The target is a contact-dependent growth inhibition system immunity protein from Achromobacter.

Target sequence: MKDKKFDALGQLLGCYFHQDWPEEFATEELALSAILKAEPKDYLLRAAMEIDAILAAEMNDDELKVFMVEVLGCYFDPTYSGERPAHWLTRVQVLLMSNSAQI

Starting nanobody binder, numbered sequentially along the chain: QVQLQESGGGLVEAGGSLRLSCLGSGLDFSSTAVGWFRQAPGKEREFVASISSIGRITNYADSVKGRFTISRDNAKNTVYLQMSSLKPEDTAVYYCAGLDDDSDLVWGQGTQVTVSS

Structure prediction before any mutation:
């Protein structure tokens, strides 16, 4: 049963960073760009605010990696490039917030 | 009934300061991030600043870094935007936003800030 608290973020990250996402997007930046171009602005803002609850829980890196896959359906792992999951989520939050301004 | 209400806008000379308030009713600000946004006439609304639900993480648009400070007072269920070194390009209607208990977006009605040269 899916946690409705993260429905917007899970939809965005789960649909674009699915298990086979590298077959669809050559880079994480291309996947993020596709989200920003295709998805409704209110959805981007909701997802950005959902990231706040994740970061406020203060999970360690291992817990966040599991959470990203199991709750969000996100198969991108930022630690492959040496980036901490919380740092990556913070960058995503800023990106979504900055691009959510159109109503 | 969930409501956000901005206040503190007005007319100010360039270089001046204002403090905006966002008061929550029926919404517990300790449970949501709060963001400030602004929209100038003929332009798209843009992000200004946000503060995490517990108040430890803040983010700012590049155009306001070093001049604006976001803060919260959870006892008053209020989020503030302290604006300093104001410029004419800061002229806009300022809105606050958060998520309610159903994870739906809630926007305030906006407060006008006008910066004269």
């Amino acid at each position: 049963m899916k946690d409705k608290k993260f429905d917007a973020l899970g939809q965005l990250l789960g649909c674009y960073f699915h298990q086979d996402w590298p077959e669809e997007f050559a880079t994480e930046e291309l996947a993020l760009s596709a989200i920003l171009k295709a998805e409704p602005k209110d959805y981007l803002l909701r997802a950005a605010m959902e990231i706040d609850a994740i970061l406020a829980a203060e999970m360690n890196d291992d817990e966040l990696k599991v959470f990203m896959v199991e709750v969000l359906g996100c198969y991108f792992d930022p630690t492959y490039s040496g980036e901490r999951p919380a740092h990556w989520l913070t960058r995503v939050q800023v990106l979504l917030m900055s691009n959510s301004a159109q109503i | 009934q969930v409501q956000l209400q901005e206040s503190g806008g007005g007319l100010v000379e360039a270089g001046g300061s204002l403090r905006l308030s966002c008061l929550g009713s029926g919404l517990d600000f300790s449970s949501t991030a709060v963001g400030w946004f602004r929209q100038a006439p003929g332009k798209e609304r843009e992000f200004v600043a946000s503060i995490s639900s517990i108040g430890r993480i803040t983010n700012y648009a590049d155009s306001v870094k070093g001049r604006f400070t976001i803060s919260r007072d959870n006892a008053k269920n209020t989020v503030y935007l302290q604006m300093s070194s104001l410029k004419p390009e800061d002229t806009a209607v300022y809105y606050c936003a958060g998520l309610d208990d159903d994870s739906d977006l809630v926007w305030g009605q906006g407060t006008q800030v006008t910066v004269s040269s």

All structures and binding effects described here are computed predictions, not measurements.

## Trial 1: A97Y

Binder residue A97, in CDR3, only grazes target M49. Think of A97Y as a large downgrade to predicted binding. The variant has no reliably modelled pose, which suggests that a tyrosine ring does not fit where alanine's methyl group sits. The starting design remains the template, the best design so far and the basis of the next trial.

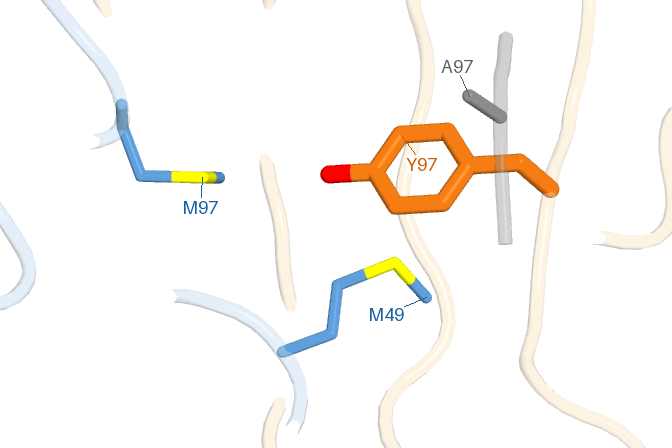
A97Y near target M49 and M97, with the old side chain gray, the new one orange and target residues blue. Dashes in these pictures mark polar contacts in a single prediction; only those that persist from model to model count as bonds in the text.

## Trial 2: T32N, G35A, N59S, L105V

In CDR1, T32 and G35 brush target D52 and M49, respectively. CDR2 residue N59 rests against target V94, and CDR3 residue L105 spans target D42, L45, R46 and M49. Predicted binding with these substitutions worsens.

V105 keeps only target L45 and R46, while N32 and S59 retain their partners. Binder A35 and S50 now meet target M97, and binder D104 forms a salt bridge with target R46. Valine's shorter reach may outweigh these gains, although its effect is not isolated.

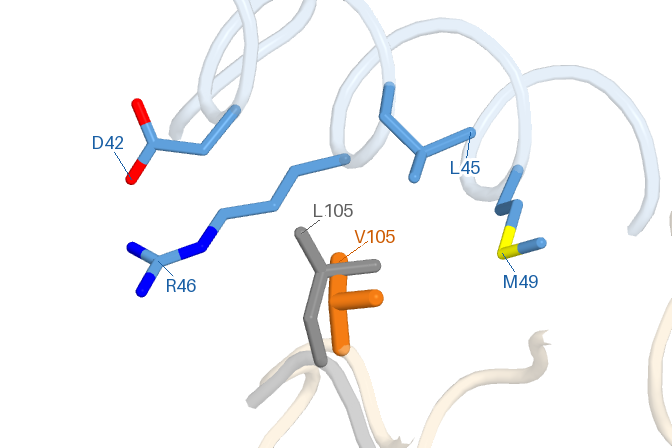
L105V with target D42, L45, R46 and M49.

## Trial 3: S52E, N59T, L99W

CDR2 residue S52 lightly touches target D52, binder N59 contacts target V94, and CDR3 residue L99 lies against target M49. If the binder is given these substitutions, it is predicted to bind far worse.

No dependable pose emerges. Glutamate may be repelled by target D52, and tryptophan may be too large for the leucine's site.

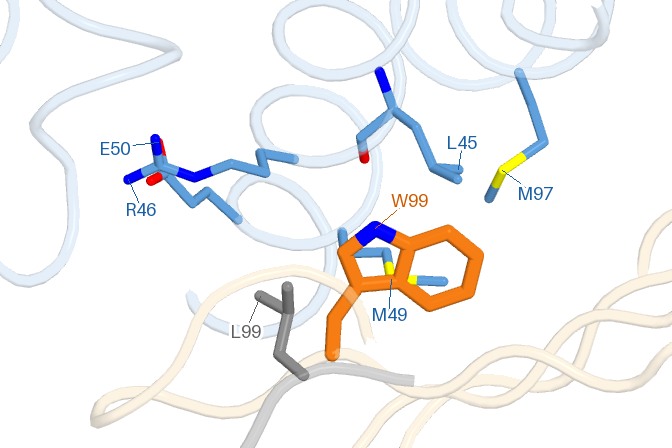
L99W, overlaid on the template's pose, with target L45, R46, M49, E50 and M97.

## Trial 4: I57Y

I57, in CDR2, makes marginal contact with target L55. Think of I57Y as roughly neutral for predicted binding.

The tyrosine finds no lasting partner, consistent with a peripheral position. Binder L99 gains contact with target E50, and binder S103 meets target K5 and hydrogen-bonds to its backbone. These additions bring no evident benefit, and the template is unchanged.

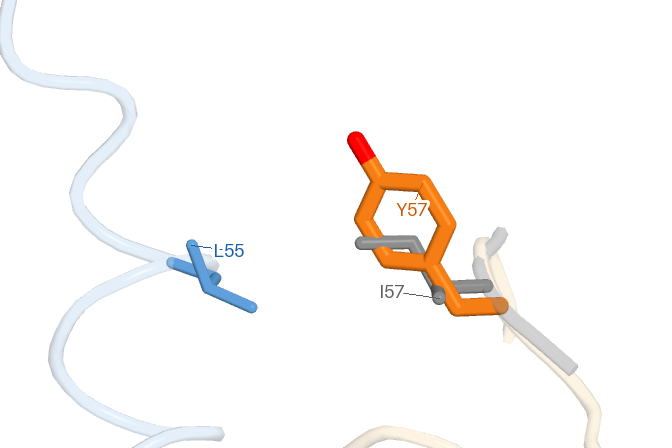
I57Y with target L55.

## Trial 5: S50D, S53R, R56L, A97L

In CDR2, S50 grazes target M97, S53 hydrogen-bonds to target D52 through both backbone and side chain, and R56 forms a salt bridge with target E58. Binder A97 brushes target M49. Predicted binding with these substitutions worsens sharply.

The complex cannot be modelled with confidence. Removing the S53 hydroxyl and the R56 charge could undo polar pairings, and leucine could crowd position 97, but no single substitution can be blamed.

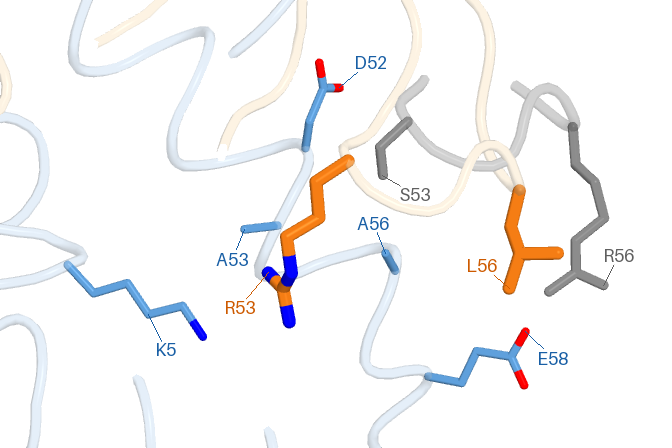
S53R and R56L with target K5, D52, A53, A56 and E58.

## Trial 6: S50Y, S52V, G98S, L105R

Binder S50, S52 and CDR3 residue G98 lightly touch target M97, D52 and M49, respectively, while binder L105 covers target D42, L45, R46 and M49. If the binder is given this set, it is expected to bind far worse.

The pose is uncertain. Arginine at 105 would place a positive charge beside target R46, and the other three substitutions add bulk where space may be limited.

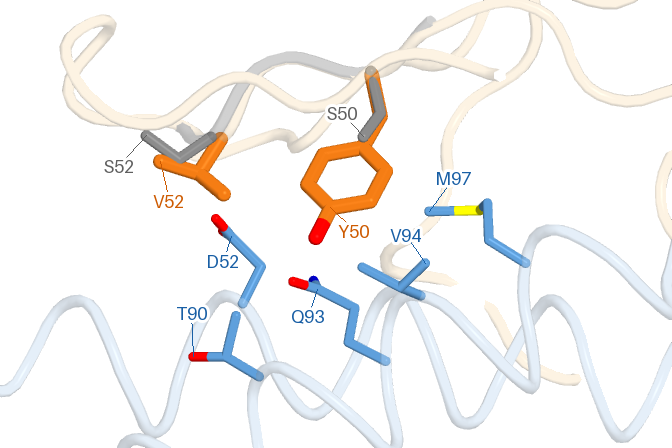
S50Y and S52V, overlaid on the template's pose, with target D52, T90, Q93, V94 and M97.

## Trial 7: A33L

A33, in CDR1, rests against target D52 alone. Think of A33L as an upgrade to predicted binding.

Leucine keeps that contact, adds a backbone hydrogen bond to D52, and reaches target M49 and M97. Binder L99 also gains target E50, while binder S103 contacts target K5 and hydrogen-bonds to target E50. The longer aliphatic side chain probably fills space beside the two methionines that alanine leaves empty. This variant becomes the template.

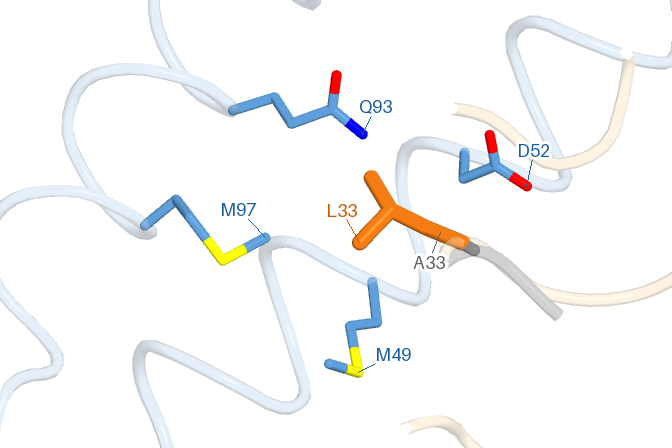
A33L with target M49, D52, Q93 and M97.

## Trial 8: N59R, L99I, D102A, L105G

In this template, N59 grazes target V94 and CDR3 residue D102 grazes target K4. Binder L99 contacts target R46, M49 and E50, and binder L105 contacts target D42, L45, R46 and M49. Predicted binding with these substitutions worsens greatly.

No reliable pose is found. Glycine removes the whole side chain at 105 and isoleucine changes the shape at 99, so lost CDR3 packing is a plausible cause.

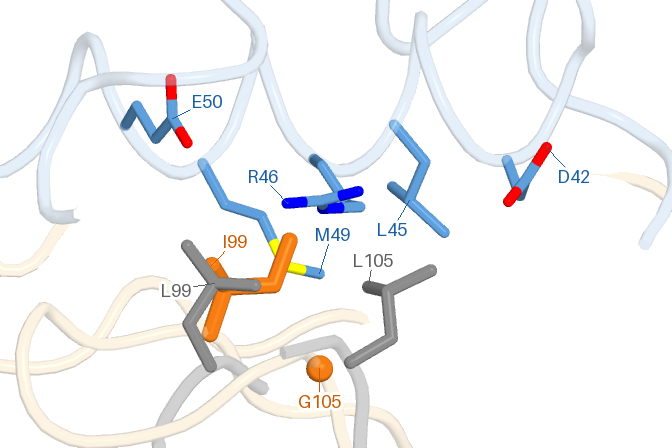
L99I and L105G, overlaid on the template's pose, with target D42, L45, R46, M49 and E50.

## Trial 9: L33H, S53N, A97Y, D102W

Binder L33 lies against target M49, D52 and M97 and, like binder S53, hydrogen-bonds to D52. Binder A97 and D102 skim target M49 and K4, respectively. If the binder is given these substitutions, it is predicted to bind far worse.

The new contacts cannot be assigned reliably. A97Y is damaging alone in trial 1 and may suffice here, though the polar histidine and the longer asparagine could also disturb the fit around target D52.

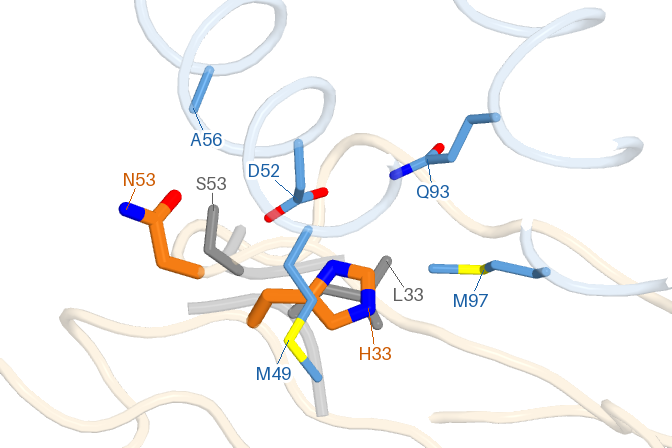
L33H and S53N with target M49, D52, A56, Q93 and M97.

## Trial 10: L33M, S50D, I57F

Binder L33 contacts target M49, D52 and M97, whereas S50 and I57 have no stable partner in this template. Think of the three substitutions together as an upgrade to predicted binding.

M33 keeps leucine's contacts, including the backbone hydrogen bond, and adds target Q93. Binder D50 settles against target M97, F57 makes no lasting contact, and L105 loses target M49. Flexible methionine may follow this surface more closely, and D50 may extend the packing, but their contributions are not separated. All three substitutions enter the template.

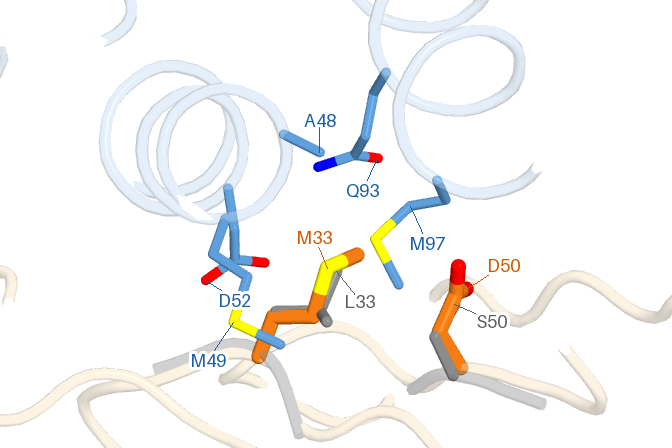
L33M and S50D with target A48, M49, D52, Q93 and M97.

## Trial 11: G35L, N59I, L105E

Binder G35 lightly touches target M49 and M97, N59 meets target V94, and L105 covers target D42, L45 and R46. Predicted binding with these substitutions worsens severely.

The binder cannot be placed confidently. Leucine may overfill the space at 35, while glutamate at 105 would bring a negative charge near target D42 and the nonpolar target L45.

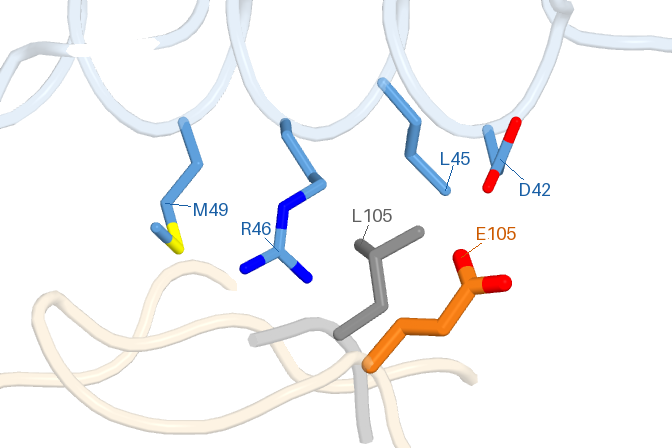
L105E with target D42, L45, R46 and M49.

## Trial 12: M33R, S52R, L99Q

Binder M33 contacts target M49, D52, Q93 and M97, S52 brushes target D52, and L99 lies along target R46, M49 and E50. If the binder is given this set, it is expected to bind far worse.

No trustworthy pose results. Although arginine could in principle pair with target D52, the set replaces two hydrophobic partners of target M49 with charged or polar groups, which probably weakens the packing.

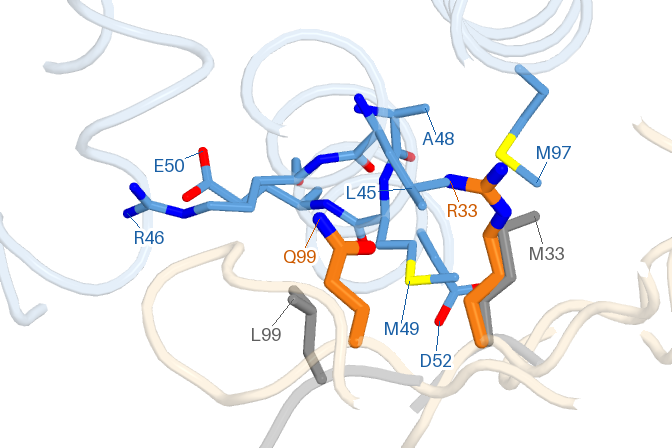
M33R and L99Q, overlaid on the template's pose, with target residues including R46, M49, E50, D52 and M97.

## Trial 13: M33F, L99S, S103H, L105Y

Binder M33 and L99 share target M49 among their contacts, and L105 covers target D42, L45 and R46. CDR3 residue S103 hydrogen-bonds to the backbone of target K5 and, through its own backbone, to target R46. Think of these substitutions as a large downgrade to predicted binding.

The pose is unresolved. Rigid rings at 33 and 105 may fit poorly where aliphatic chains sit, and serine at 99 gives up hydrophobic surface.

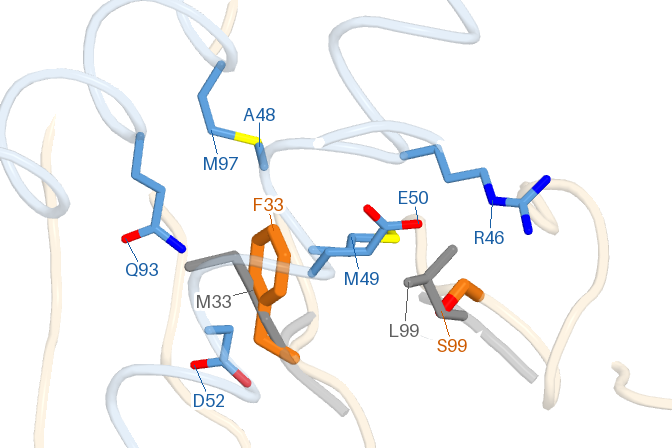
M33F and L99S with target residues including R46, M49, E50, D52, Q93 and M97.

## Trial 14: D28I

D28, in CDR1, has no persistent contact with the target. Predicted binding with D28I holds at about the same level.

Isoleucine also finds no partner, so the position probably lies outside the interface. Binder M33 loses its contact with target M97 at no apparent cost. The substitution is not carried forward.

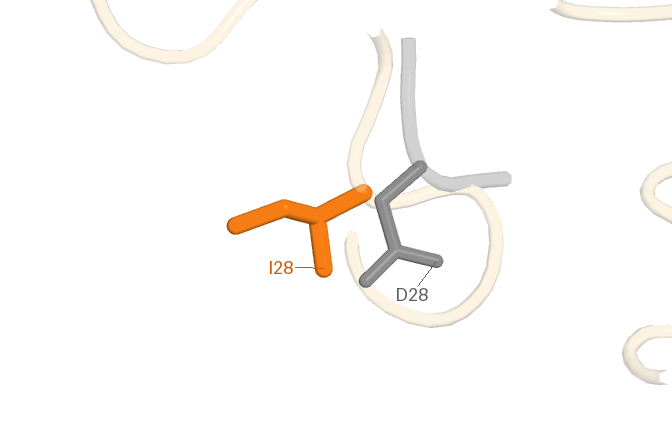
D28I, with no target residue close enough to be drawn.

## Trial 15: F29L, S31N, I54K, S103W

CDR1 residues F29 and S31 lack stable target contacts, and CDR2 residue I54 grazes target E58. Binder S103 hydrogen-bonds to target K5 and R46. If the binder is given these substitutions, it is predicted to bind better.

W103 exchanges those hydrogen bonds for packing against target K5, E50 and A53. Binder K54 rests on target A56, with no salt bridge seen, and L29 and N31 remain unengaged. The broad indole ring and the lysine chain plausibly enlarge the buried surface, although neither is tested alone. All four substitutions join the template.

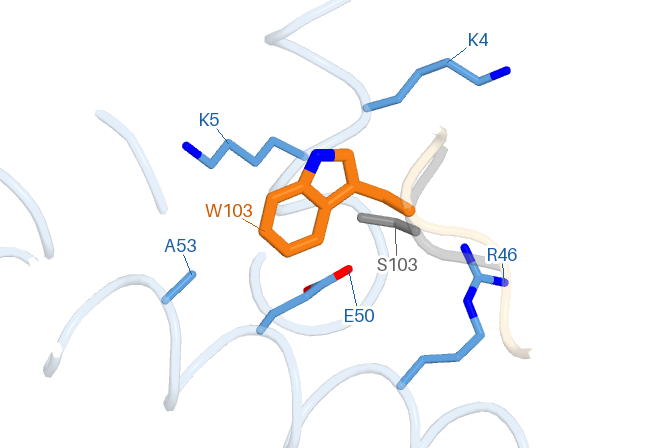
S103W with target K4, K5, R46, E50 and A53.

## Trial 16: D50L, K54W, W103E

Binder D50 contacts target M97, K54 contacts target A56, and W103 covers target K5, E50 and A53. Think of these substitutions as a large downgrade to predicted binding.

Contacts nevertheless remain plentiful. L50 keeps target M97, and W54 lies against target D52, L55 and A56, hydrogen-bonding to D52. Binder M33 and F57 gain target A48 and T90, respectively. E103 touches target K5 and hydrogen-bonds to target R46 and the backbone of target F6, but it sits close to the similarly charged target E50. That repulsion and the loss of the indole may outweigh the gains, though the other two substitutions could contribute.

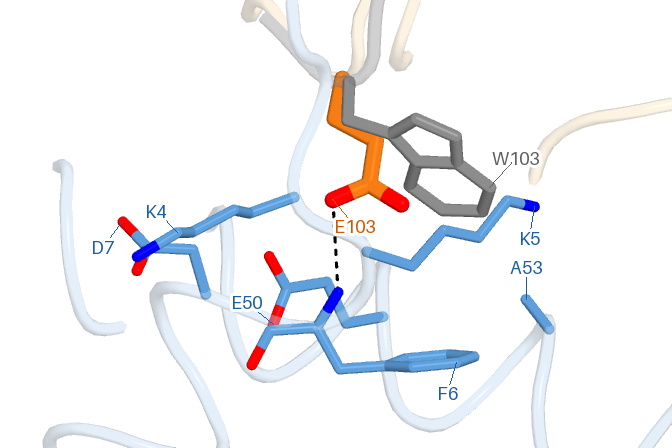
W103E with target K4, K5, F6, D7, E50 and A53.

## Trial 17: G98Y

G98, in CDR3, makes only glancing contact with target M49. Predicted binding with G98Y worsens greatly.

No reliable complex is obtained. As at neighbouring position 97, there may be no room for a ring, or the loop may depend on glycine's backbone flexibility.

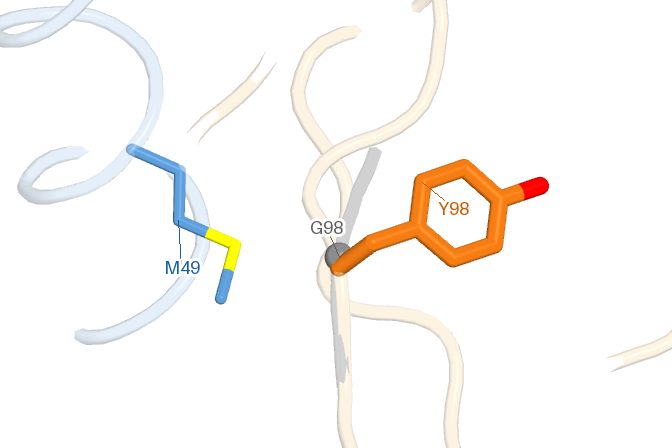
G98Y, overlaid on the template's pose, with target M49.

## Final design and interface preferences

The best design is the template from trial 15, which is predicted to bind far better than the starting nanobody and has a confidently modelled interface. It carries F29L, S31N, A33M, S50D, I54K, I57F and S103W.

Final sequence: QVQLQESGGGLVEAGGSLRLSCLGSGLDLSNTMVGWFRQAPGKEREFVADISSKGRFTNYADSVKGRFTISRDNAKNTVYLQMSSLKPEDTAVYYCAGLDDDWDLVWGQGTQVTVSS

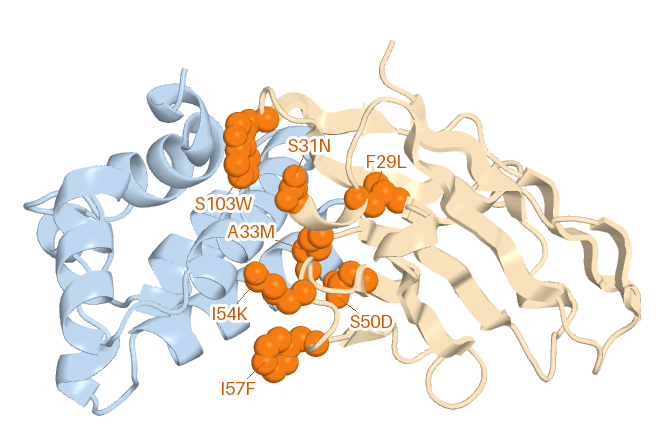
The final complex, with the target pale blue, the binder pale orange and side chains that differ from the start as orange spheres.

The predictions favor a binder that covers L45, M49 and M97 on the target's helices with well-fitted, mostly nonpolar side chains. At binder position 33 they favor leucine or methionine, with A33L the only gain traced to a single substitution. They also favor keeping leucines at 99 and 105 against target M49, and serine at 53 to hydrogen-bond with target D52. Framework residues F37, F47 and W107, never varied, complete the cover over target L45 and M97, while binder N59 meets target V94. Binder D50, K54 and W103 add further packing, although each is favored only as part of a group.

The clearest thing to avoid is tyrosine at binder position 97 or 98, where small residues appear necessary. With less certainty, because the substitutions come in combinations, the predictions also disfavor charged or aromatic residues at 33, replacement of either leucine at 99 and 105, and a negative charge at 103 beside target E50.